# Fitting a helical minibinder to a DUF1934 domain

The site on this DUF1934 domain-containing protein from Mycoplasma struthionis is formed mostly by β-strands, where aromatic and aliphatic side chains lie among polar groups. The chemical problem is to cover the nonpolar surface with a 63-residue helical binder without stranding polar atoms away from water. All structures and binding effects described here come from computation, not experiment.

Target sequence: MYLKYLLLSSNQNIEPSFESDYLKYTEETEGEFIVIKYKDLENNEASLRVSNNEAQIIFNGNKMDLALKRKVSNTFYFGEIKITFDCFLTSIVVKNKIIELNYDLLQNDTIIVSNIARFEFYKEKGGQLK

Starting binder: MSAEEELDKLSDEAEEILKSGNATKEEILKAIKKFERFRKRNGKNREAEVVLAMLIPLAIFKQ

In silico complex, binder last:
């Protein structure tokens, strides 16, 4: 009933990581998609909509569309700032306890950074993955 | 301050954000704003774009 998400970067120069707190979530099925919805401690809405070959991540008014082995242009908004990158989903793992998205950010068809977004699902806070 | 010196300073600040995992959303957004201003003044720079591309997912996912 809780998720944590982690950001890992596989850029050769910098390997940052981020790990969220335990967040309550709901899960729905929409055709071939699993839809995960959760709120952070500030009540910002977030969702992950994922199938075997595409994903959409929505966080606080931003949207990232990913498609396996296909380039998708995404524009990100941070107040007045508007930044566009092409995104390329290289692999996707959808399992009972884990959803993992490996994607590249591109500029002019050149990979500039590779990221891993990993979602882990728990029954209890501080529990182990099942 | 030259563009190269400014980029070095901005990159050092961003590296601390990316390493710590404890940066606030406000700190991350402030860093993104500094890189966007750098981009407007100096055009796209590959090193700066790499750092900006790493900050964006963090700004999106960190609540």
């Amino acid at each position: 009933m809780y998720l944590k998400y982690l950001l890992l970067s596989s850029n050769q120069n910098i390997e940052p990581s981020f790990e969220s707190d335990y967040l309550k979530y709901t899960e729905e099925t929409e055709g071939e998609f699993i839809v995960i919805k959760y709120k952070d401690l500030e009540n910002n809405e977030a969702s992950l909509r994922v199938s075997n070959n595409e994903a959409q991540i929505i966080f606080n008014g931003n949207k990232m569309d990913l498609a396996l082995k296909r380039k998708v242009s995404n524009t990100f908004y941070f107040g007045e700032i508007k930044i566009t990158f092409d995104c390329f989903l290289t692999s996707i793992v959808v399992k009972n306890k884990i959803i993992e998205l490996n994607y590249d950010l591109l500029q002019n068809d050149t990979i500039i950074v590779s990221n891993i977004a990993r979602f882990e699902f728990y029954k209890e806070k501080g529990g182990q993955l099942k | 301050m030259s563009a190269e010196e400014e980029l070095d300073k901005l990159s050092d600040e961003a590296e601390e954000i990316l390493k710590s995992g404890n940066a606030t959303k406000e700190e991350i957004l402030k860093a993104i704003k500094k890189f966007e201003r750098f981009r407007k003044r100096n055009g796209k720079n590959r090193e700066a774009e790499v750092v900006l591309a790493m900050l964006i997912p963090l700004a999106i996912f960190k609540q």

Each round makes one replacement in the working design, the best binder so far, and is judged against it.

## Round 1: Ala53 to Asn

Binder Ala53, in helix 3, sits against target Phe85, Ile112 and Val113. With Asn there, predicted affinity decreases, and Ala stays. The model cannot place the variant reliably. A larger, polar amide probably fits poorly among these nonpolar side chains.

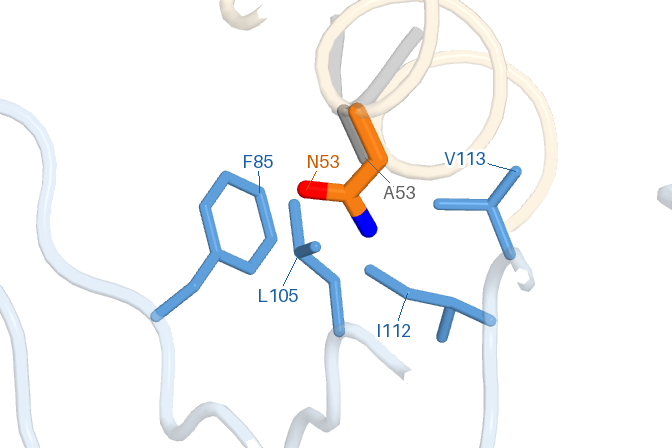
Ala53 to Asn, overlaid on the earlier design's pose, with the old side chain gray, the new one orange, and target Phe85, Leu105, Ile112 and Val113 blue. The close-ups each come from a single predicted structure, whose polar contacts are dashed; the text goes by what most predictions agree on, which may be fewer bonds.

## Round 2: Gln63 to Phe

The binder's C-terminal Gln63 rests against target Asp40. Phe leaves predicted affinity about the same and is not kept. The ring only grazes target Tyr5, Asp40, Leu41 and Glu42, apparently burying little surface. A new salt bridge between binder Lys25 and target Glu42 brings no evident net gain.

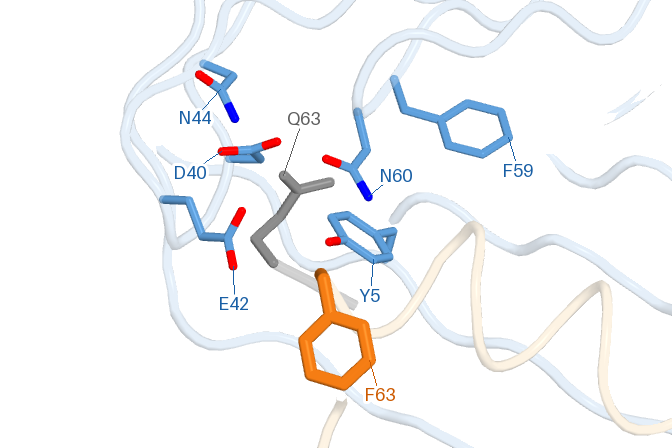
Gln63 to Phe, with target Tyr5, Asp40, Glu42 and Asn60.

## Round 3: Glu36 to Lys

Glu36, in binder helix 2, touches target Ile81. By the model, the Lys variant is about as likely to bind, so Glu remains. Lys preserves that contact and hydrogen-bonds to the backbone of target Lys82. Tolerance of a charge reversal suggests that charge alone matters little here.

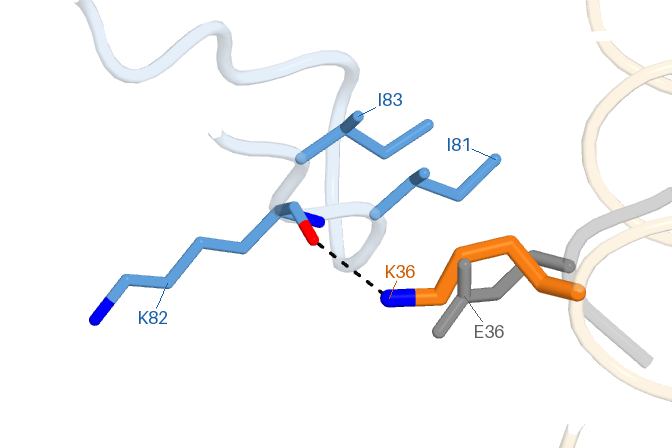
Glu36 to Lys, with target Ile81, Lys82 and Ile83.

## Round 4: Ala53 to Phe

The methyl group of binder Ala53 meets target Phe85, Ile112 and Val113. Replacing it with Phe makes the design less likely to bind, by the model, and Ala is retained. No dependable binding arrangement emerges. Since polar Asn and nonpolar Phe both lose ground, limited space is the likely common cause.

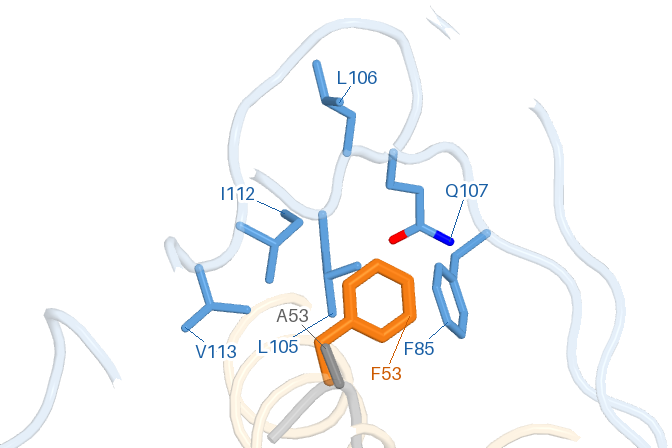
Ala53 to Phe, with target Phe85, Leu105, Ile112 and Val113.

## Round 5: Gln63 to His

His replaces binder Gln63, which lies beside target Asp40. Predicted affinity holds steady, and the working design keeps Gln. His makes the same contact, consistent with a chain end that accepts varied side chains.

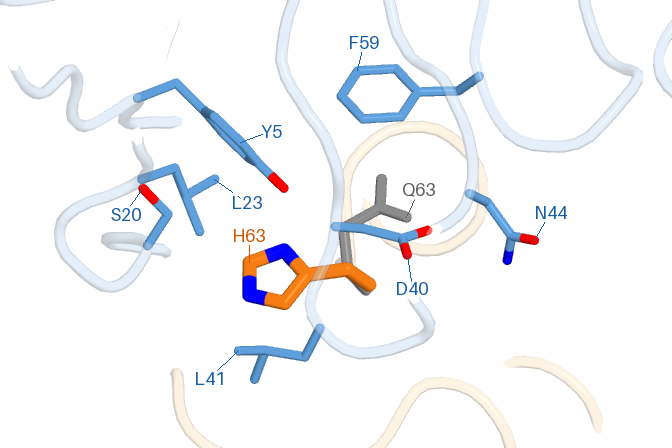
Gln63 to His, with target Tyr5, Asp40 and Leu41.

## Round 6: Leu18 to Gly

Leu18, in binder helix 1, only brushes target Ile14 and Ser17. Removing its side chain has little effect on predicted affinity, and Leu stays. Gly makes no lasting contact with the target, suggesting that those light touches contribute little.

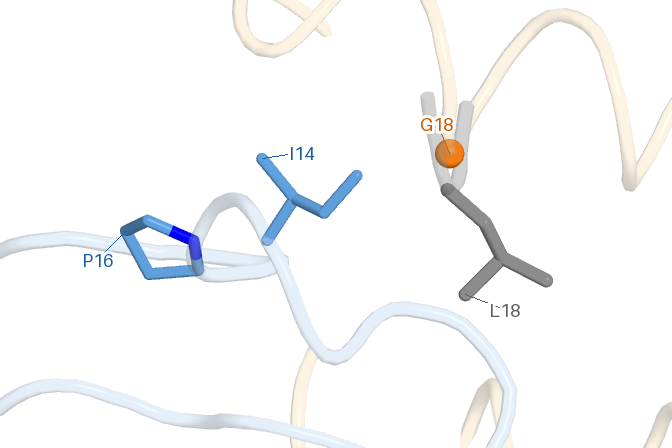
Leu18 to Gly, with target Ile14 and Pro16.

## Round 7: Leu18 to Met

Flexible Met takes the place of binder Leu18, at the fringe of target Ile14 and Ser17. The model finds binding about equally likely, so Met is set aside. It skims target Gln12, apparently trading one marginal contact for another.

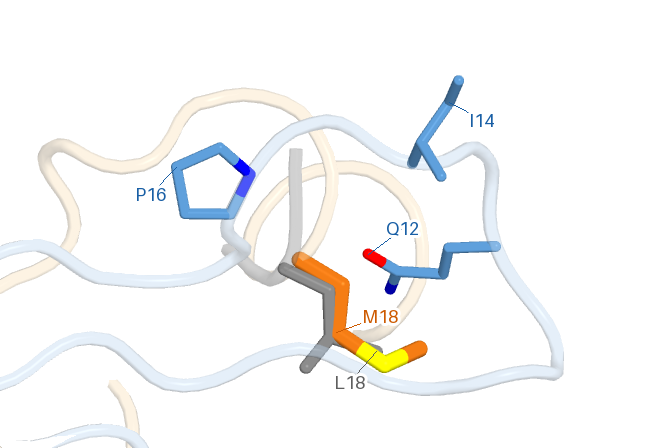
Leu18 to Met, with target Gln12, Ile14 and Pro16.

## Round 8: Leu18 to Val

Shorter, β-branched Val replaces binder Leu18, with its faint contacts to target Ile14 and Ser17. Predicted affinity is essentially unchanged, and Leu remains. Val just reaches target Ser17. The similar results for Gly, Met and Val point to a peripheral position.

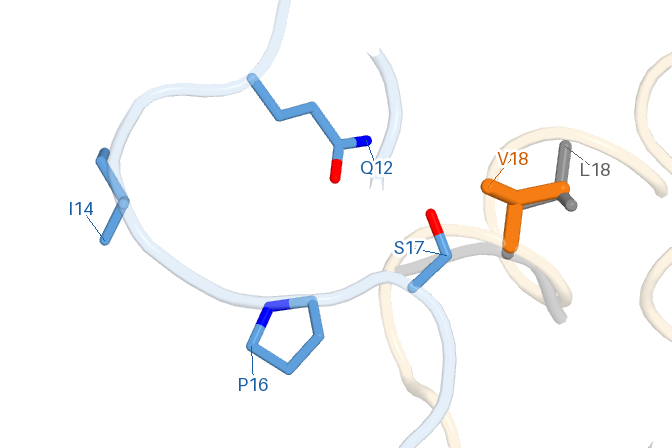
Leu18 to Val, with target Gln12, Ile14, Pro16 and Ser17.

## Round 9: Ile56 to Val

Ile56, in binder helix 3, nestles among target Phe76, Phe78, Ile83 and Phe85. Predicted affinity increases with Val, which enters the working design. Val keeps the same partners, and binder Gln63 gains a hydrogen bond to the backbone of target Leu41. Shedding one carbon may let the helix seat more comfortably while staying nonpolar.

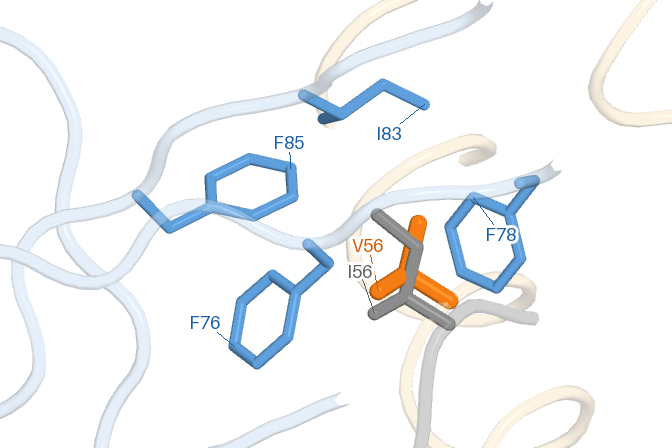
Ile56 to Val, with target Phe76, Phe78, Ile83 and Phe85.

## Round 10: Leu52 to Glu

Binder Leu52, also in helix 3, leans against target Ile83. The Glu variant is less likely to bind, by the model, and is dropped. Its position on the target is uncertain. A carboxylate here would probably give up water without finding a compensating polar partner.

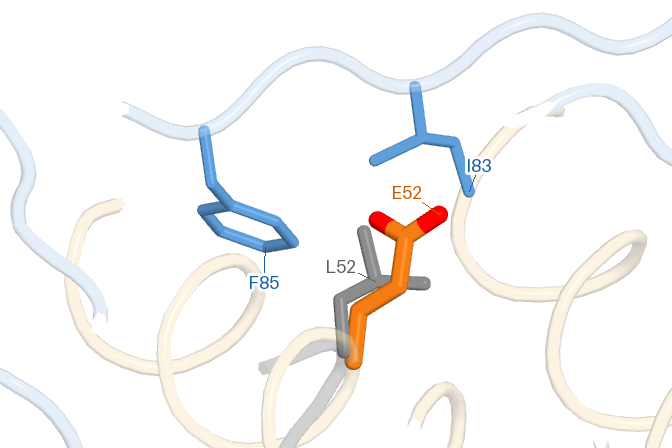
Leu52 to Glu, overlaid on the earlier design's pose, with target Ile83 and Phe85.

## Round 11: Glu36 to Asp

Binder Glu36, next to target Ile81, is shortened to Asp. Predicted affinity increases, and Asp is carried forward. It still touches target Ile81. Binder Arg39 gains a hydrogen bond to the backbone of target Lys82, while binder Gln63 loses its bond to target Leu41. As the longer Glu and Lys perform alike, shorter reach may be what helps, though the contacts do not settle this.

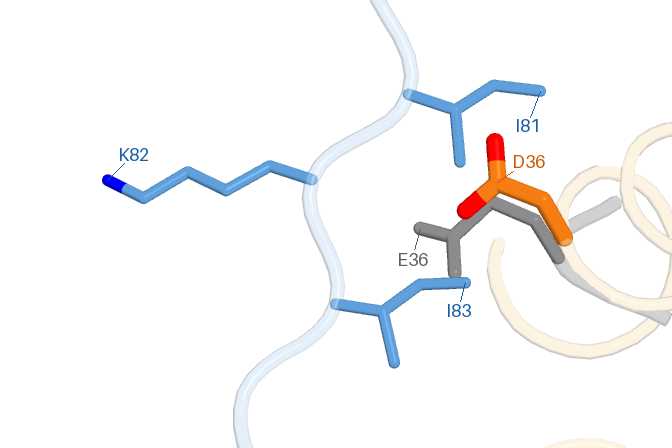
Glu36 to Asp, with target Ile81, Lys82 and Ile83.

## Round 12: Gly21 to Leu

Gly21, in a binder loop, makes glancing contact with target Ser17. Leu produces no clear shift in predicted affinity, so Gly stays. The added side chain finds no stable target partner. Binder Arg39 loses its bond to target Lys82 without evident cost, which argues against that bond explaining the previous gain.

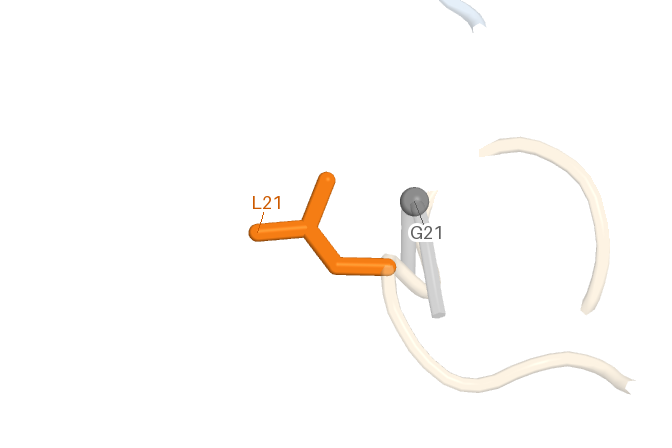
Gly21 to Leu, with no target residue near enough to be drawn.

## Round 13: Glu49 to Asp

Glu49, in binder helix 3, lies against target Gln107 and hydrogen-bonds to it. By the model, Asp leaves binding about as likely as before, and Glu is kept. The shorter acid preserves both interactions, which may explain the tie. Binder Arg39 again loses its bond to target Lys82, and binder Phe61 loses contact with target Phe59.

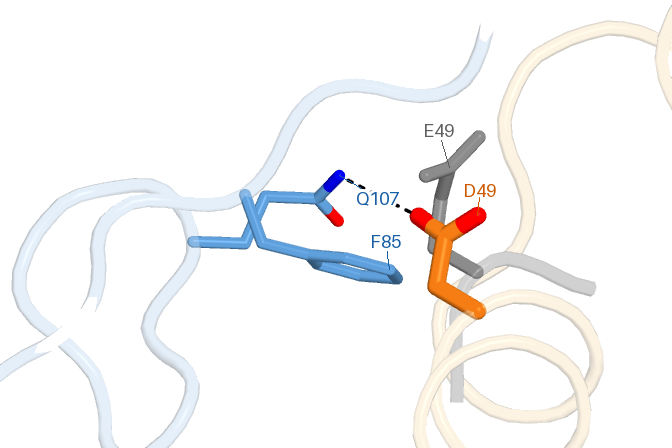
Glu49 to Asp, with target Phe85 and Gln107.

## Round 14: Ala53 to Pro

Pro replaces binder Ala53, facing target Phe85, Ile112 and Val113. Predicted affinity decreases sharply, and Ala stays. The model yields no trustworthy complex. Like Asn and Phe, Pro is bulkier than Ala. It also lacks the backbone NH used in helical hydrogen bonding, which may add distortion to crowding.

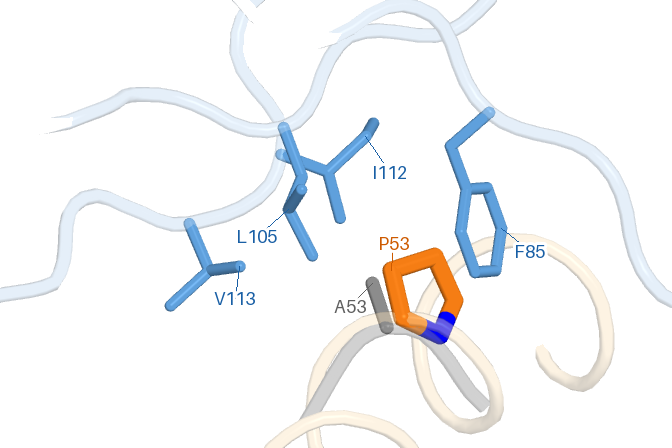
Ala53 to Pro, with target Phe85, Leu105, Ile112 and Val113.

## Round 15: Pro57 to Ser

Pro57, within binder helix 3, makes only slight contact with target Leu7, Tyr103, Leu105 and Asn115. With Ser, the design is far more likely to bind, by the model, and this variant becomes the working design.

Ser57 hydrogen-bonds to target Asn115. Along the helix, binder Val50, Leu52 and Met54 gain contacts with target Asn11, Ile83 and Ser9, respectively. Binder Ile60 loses contact with target Phe78, and binder Arg39 loses its bond to target Lys82. Ser supplies both a small polar side chain and a backbone NH, so the gain may reflect the new bond, a better-seated helix, or both.

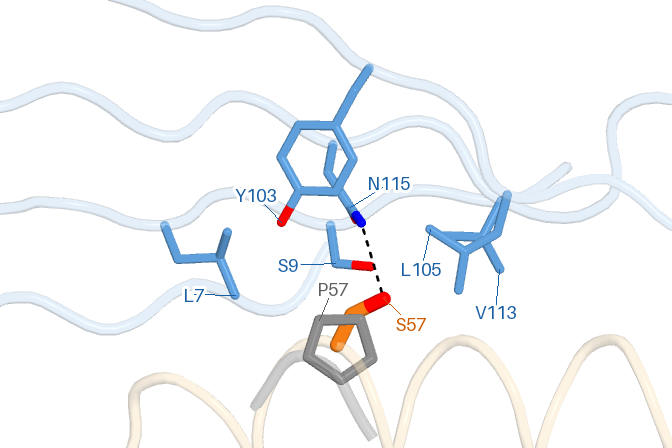
Pro57 to Ser, with target Leu7, Tyr103, Leu105 and Asn115.

## Round 16: Leu58 to Val

Leu58, in binder helix 3, now touches target Leu7 and Pro16. Predicted affinity barely moves with Val, and Leu is retained. Val contacts target Phe18 instead, so one nonpolar contact may substitute for another.

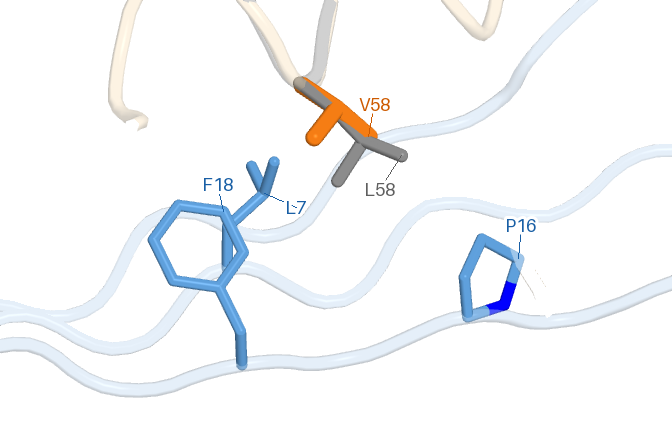
Leu58 to Val, with target Leu7, Pro16 and Phe18.

## Round 17: Arg46 to Tyr

Arg46, in binder helix 3, hydrogen-bonds to target Thr110 and the backbone of target Ile111. The Tyr variant is about as likely to bind, by the model, and is not adopted. Its ring rests on target Ile112, perhaps offsetting the lost bonds. Binder Leu18 and Lys19 also lose contact with target Ile14, as does binder Ala53 with target Leu105.

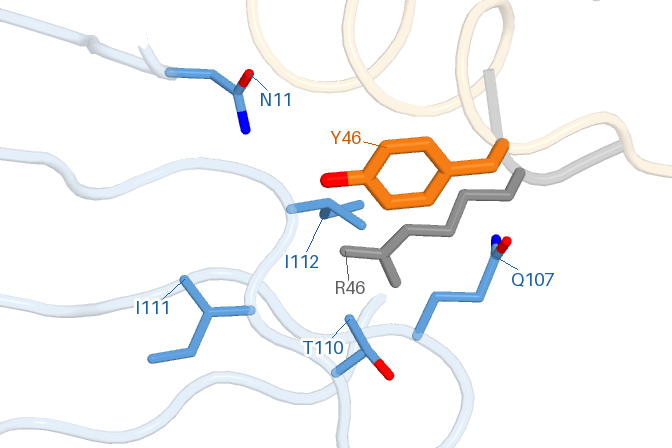
Arg46 to Tyr, with target Thr110, Ile111 and Ile112.

## Round 18: Lys19 to Arg

Lys19, in binder helix 1, lies along target Ile14. Arg leaves predicted affinity much the same, so Lys remains. Arg keeps that contact and adds a hydrogen bond to target Asn13, which may be worth little where water competes for it.

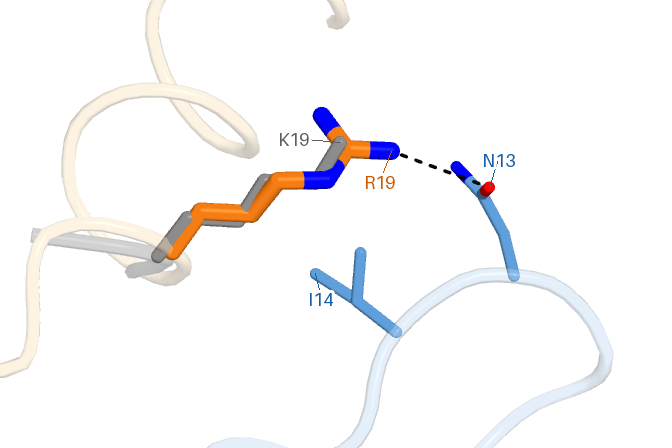
Lys19 to Arg, with target Asn13 and Ile14.

## Round 19: Lys62 to Arg

Lys62, in the binder's tail, touches target Phe18 and hydrogen-bonds through its backbone to target Asn60. Predicted affinity decreases with Arg, and Lys is kept.

Arg still touches target Phe18, but the backbone bonds from binder positions 60 and 62 to target Asn60 both disappear. Binder Ala53 also loses contact with target Leu105. The bulkier guanidinium may displace the tail, at a cost that a new salt bridge from binder Lys25 to target Glu42 does not repay.

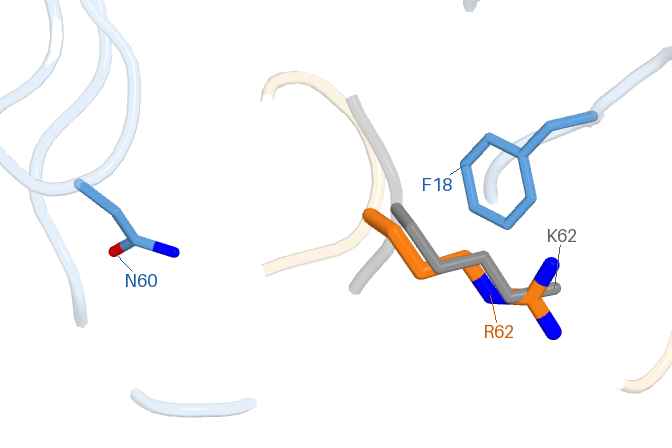
Lys62 to Arg, with target Phe18 and Asn60.

## The final design

The best design carries Ile56 to Val, Glu36 to Asp and Pro57 to Ser. Its predicted affinity is far higher than that of the starting binder, and its interface is modelled with confidence.

Final binder: MSAEEELDKLSDEAEEILKSGNATKEEILKAIKKFDRFRKRNGKNREAEVVLAMLVSLAIFKQ

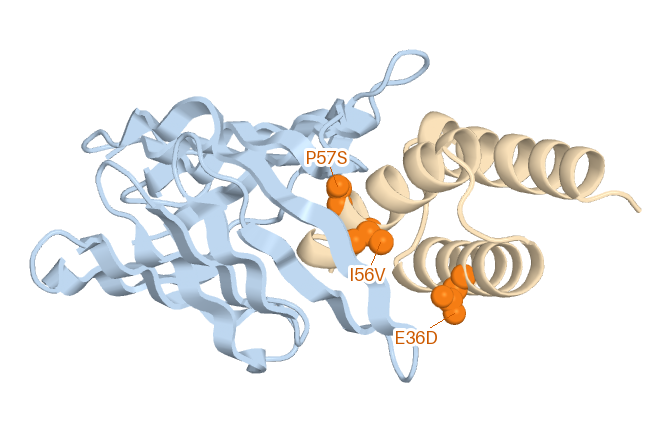
The final complex, with the target pale blue, the binder pale orange, and side chains that differ from the start as orange spheres.

## What this target wants

The predictions favor a closely fitted helix 3. At binder position 53, they favor small Ala against target Phe85, Leu105, Ile112 and Val113. Position 56 prefers Val to Ile among target Phe76, Phe78, Ile83 and Phe85, while position 52 prefers nonpolar Leu to Glu beside target Ile83. Small, polar Ser at position 57, bonded to target Asn115, gives the largest predicted gain.

Around this core, binder Leu29, Ile32 and Lys33 cover target Phe78 and Ile81, with short Asp favored at position 36. Binder Met54 lies across target Ser9 to Asn11, and binder Phe61 meets target Tyr5, Leu7, Ile57 and Met64. Apart from position 36, these supporting residues are not varied, so their preferences remain unknown. Lys is favored over Arg at binder position 62, where the backbone joins those of binder Ala59 and Ile60 in bonding to target Asn60.

Binder positions 18, 19, 21, 46, 49, 58 and 63 tolerate the replacements tried, without clear benefit. The predictions argue against bulk at 53, negative charge at 52 and proline at 53 or 57, and against assuming that an extra peripheral hydrogen bond or salt bridge makes a better binder.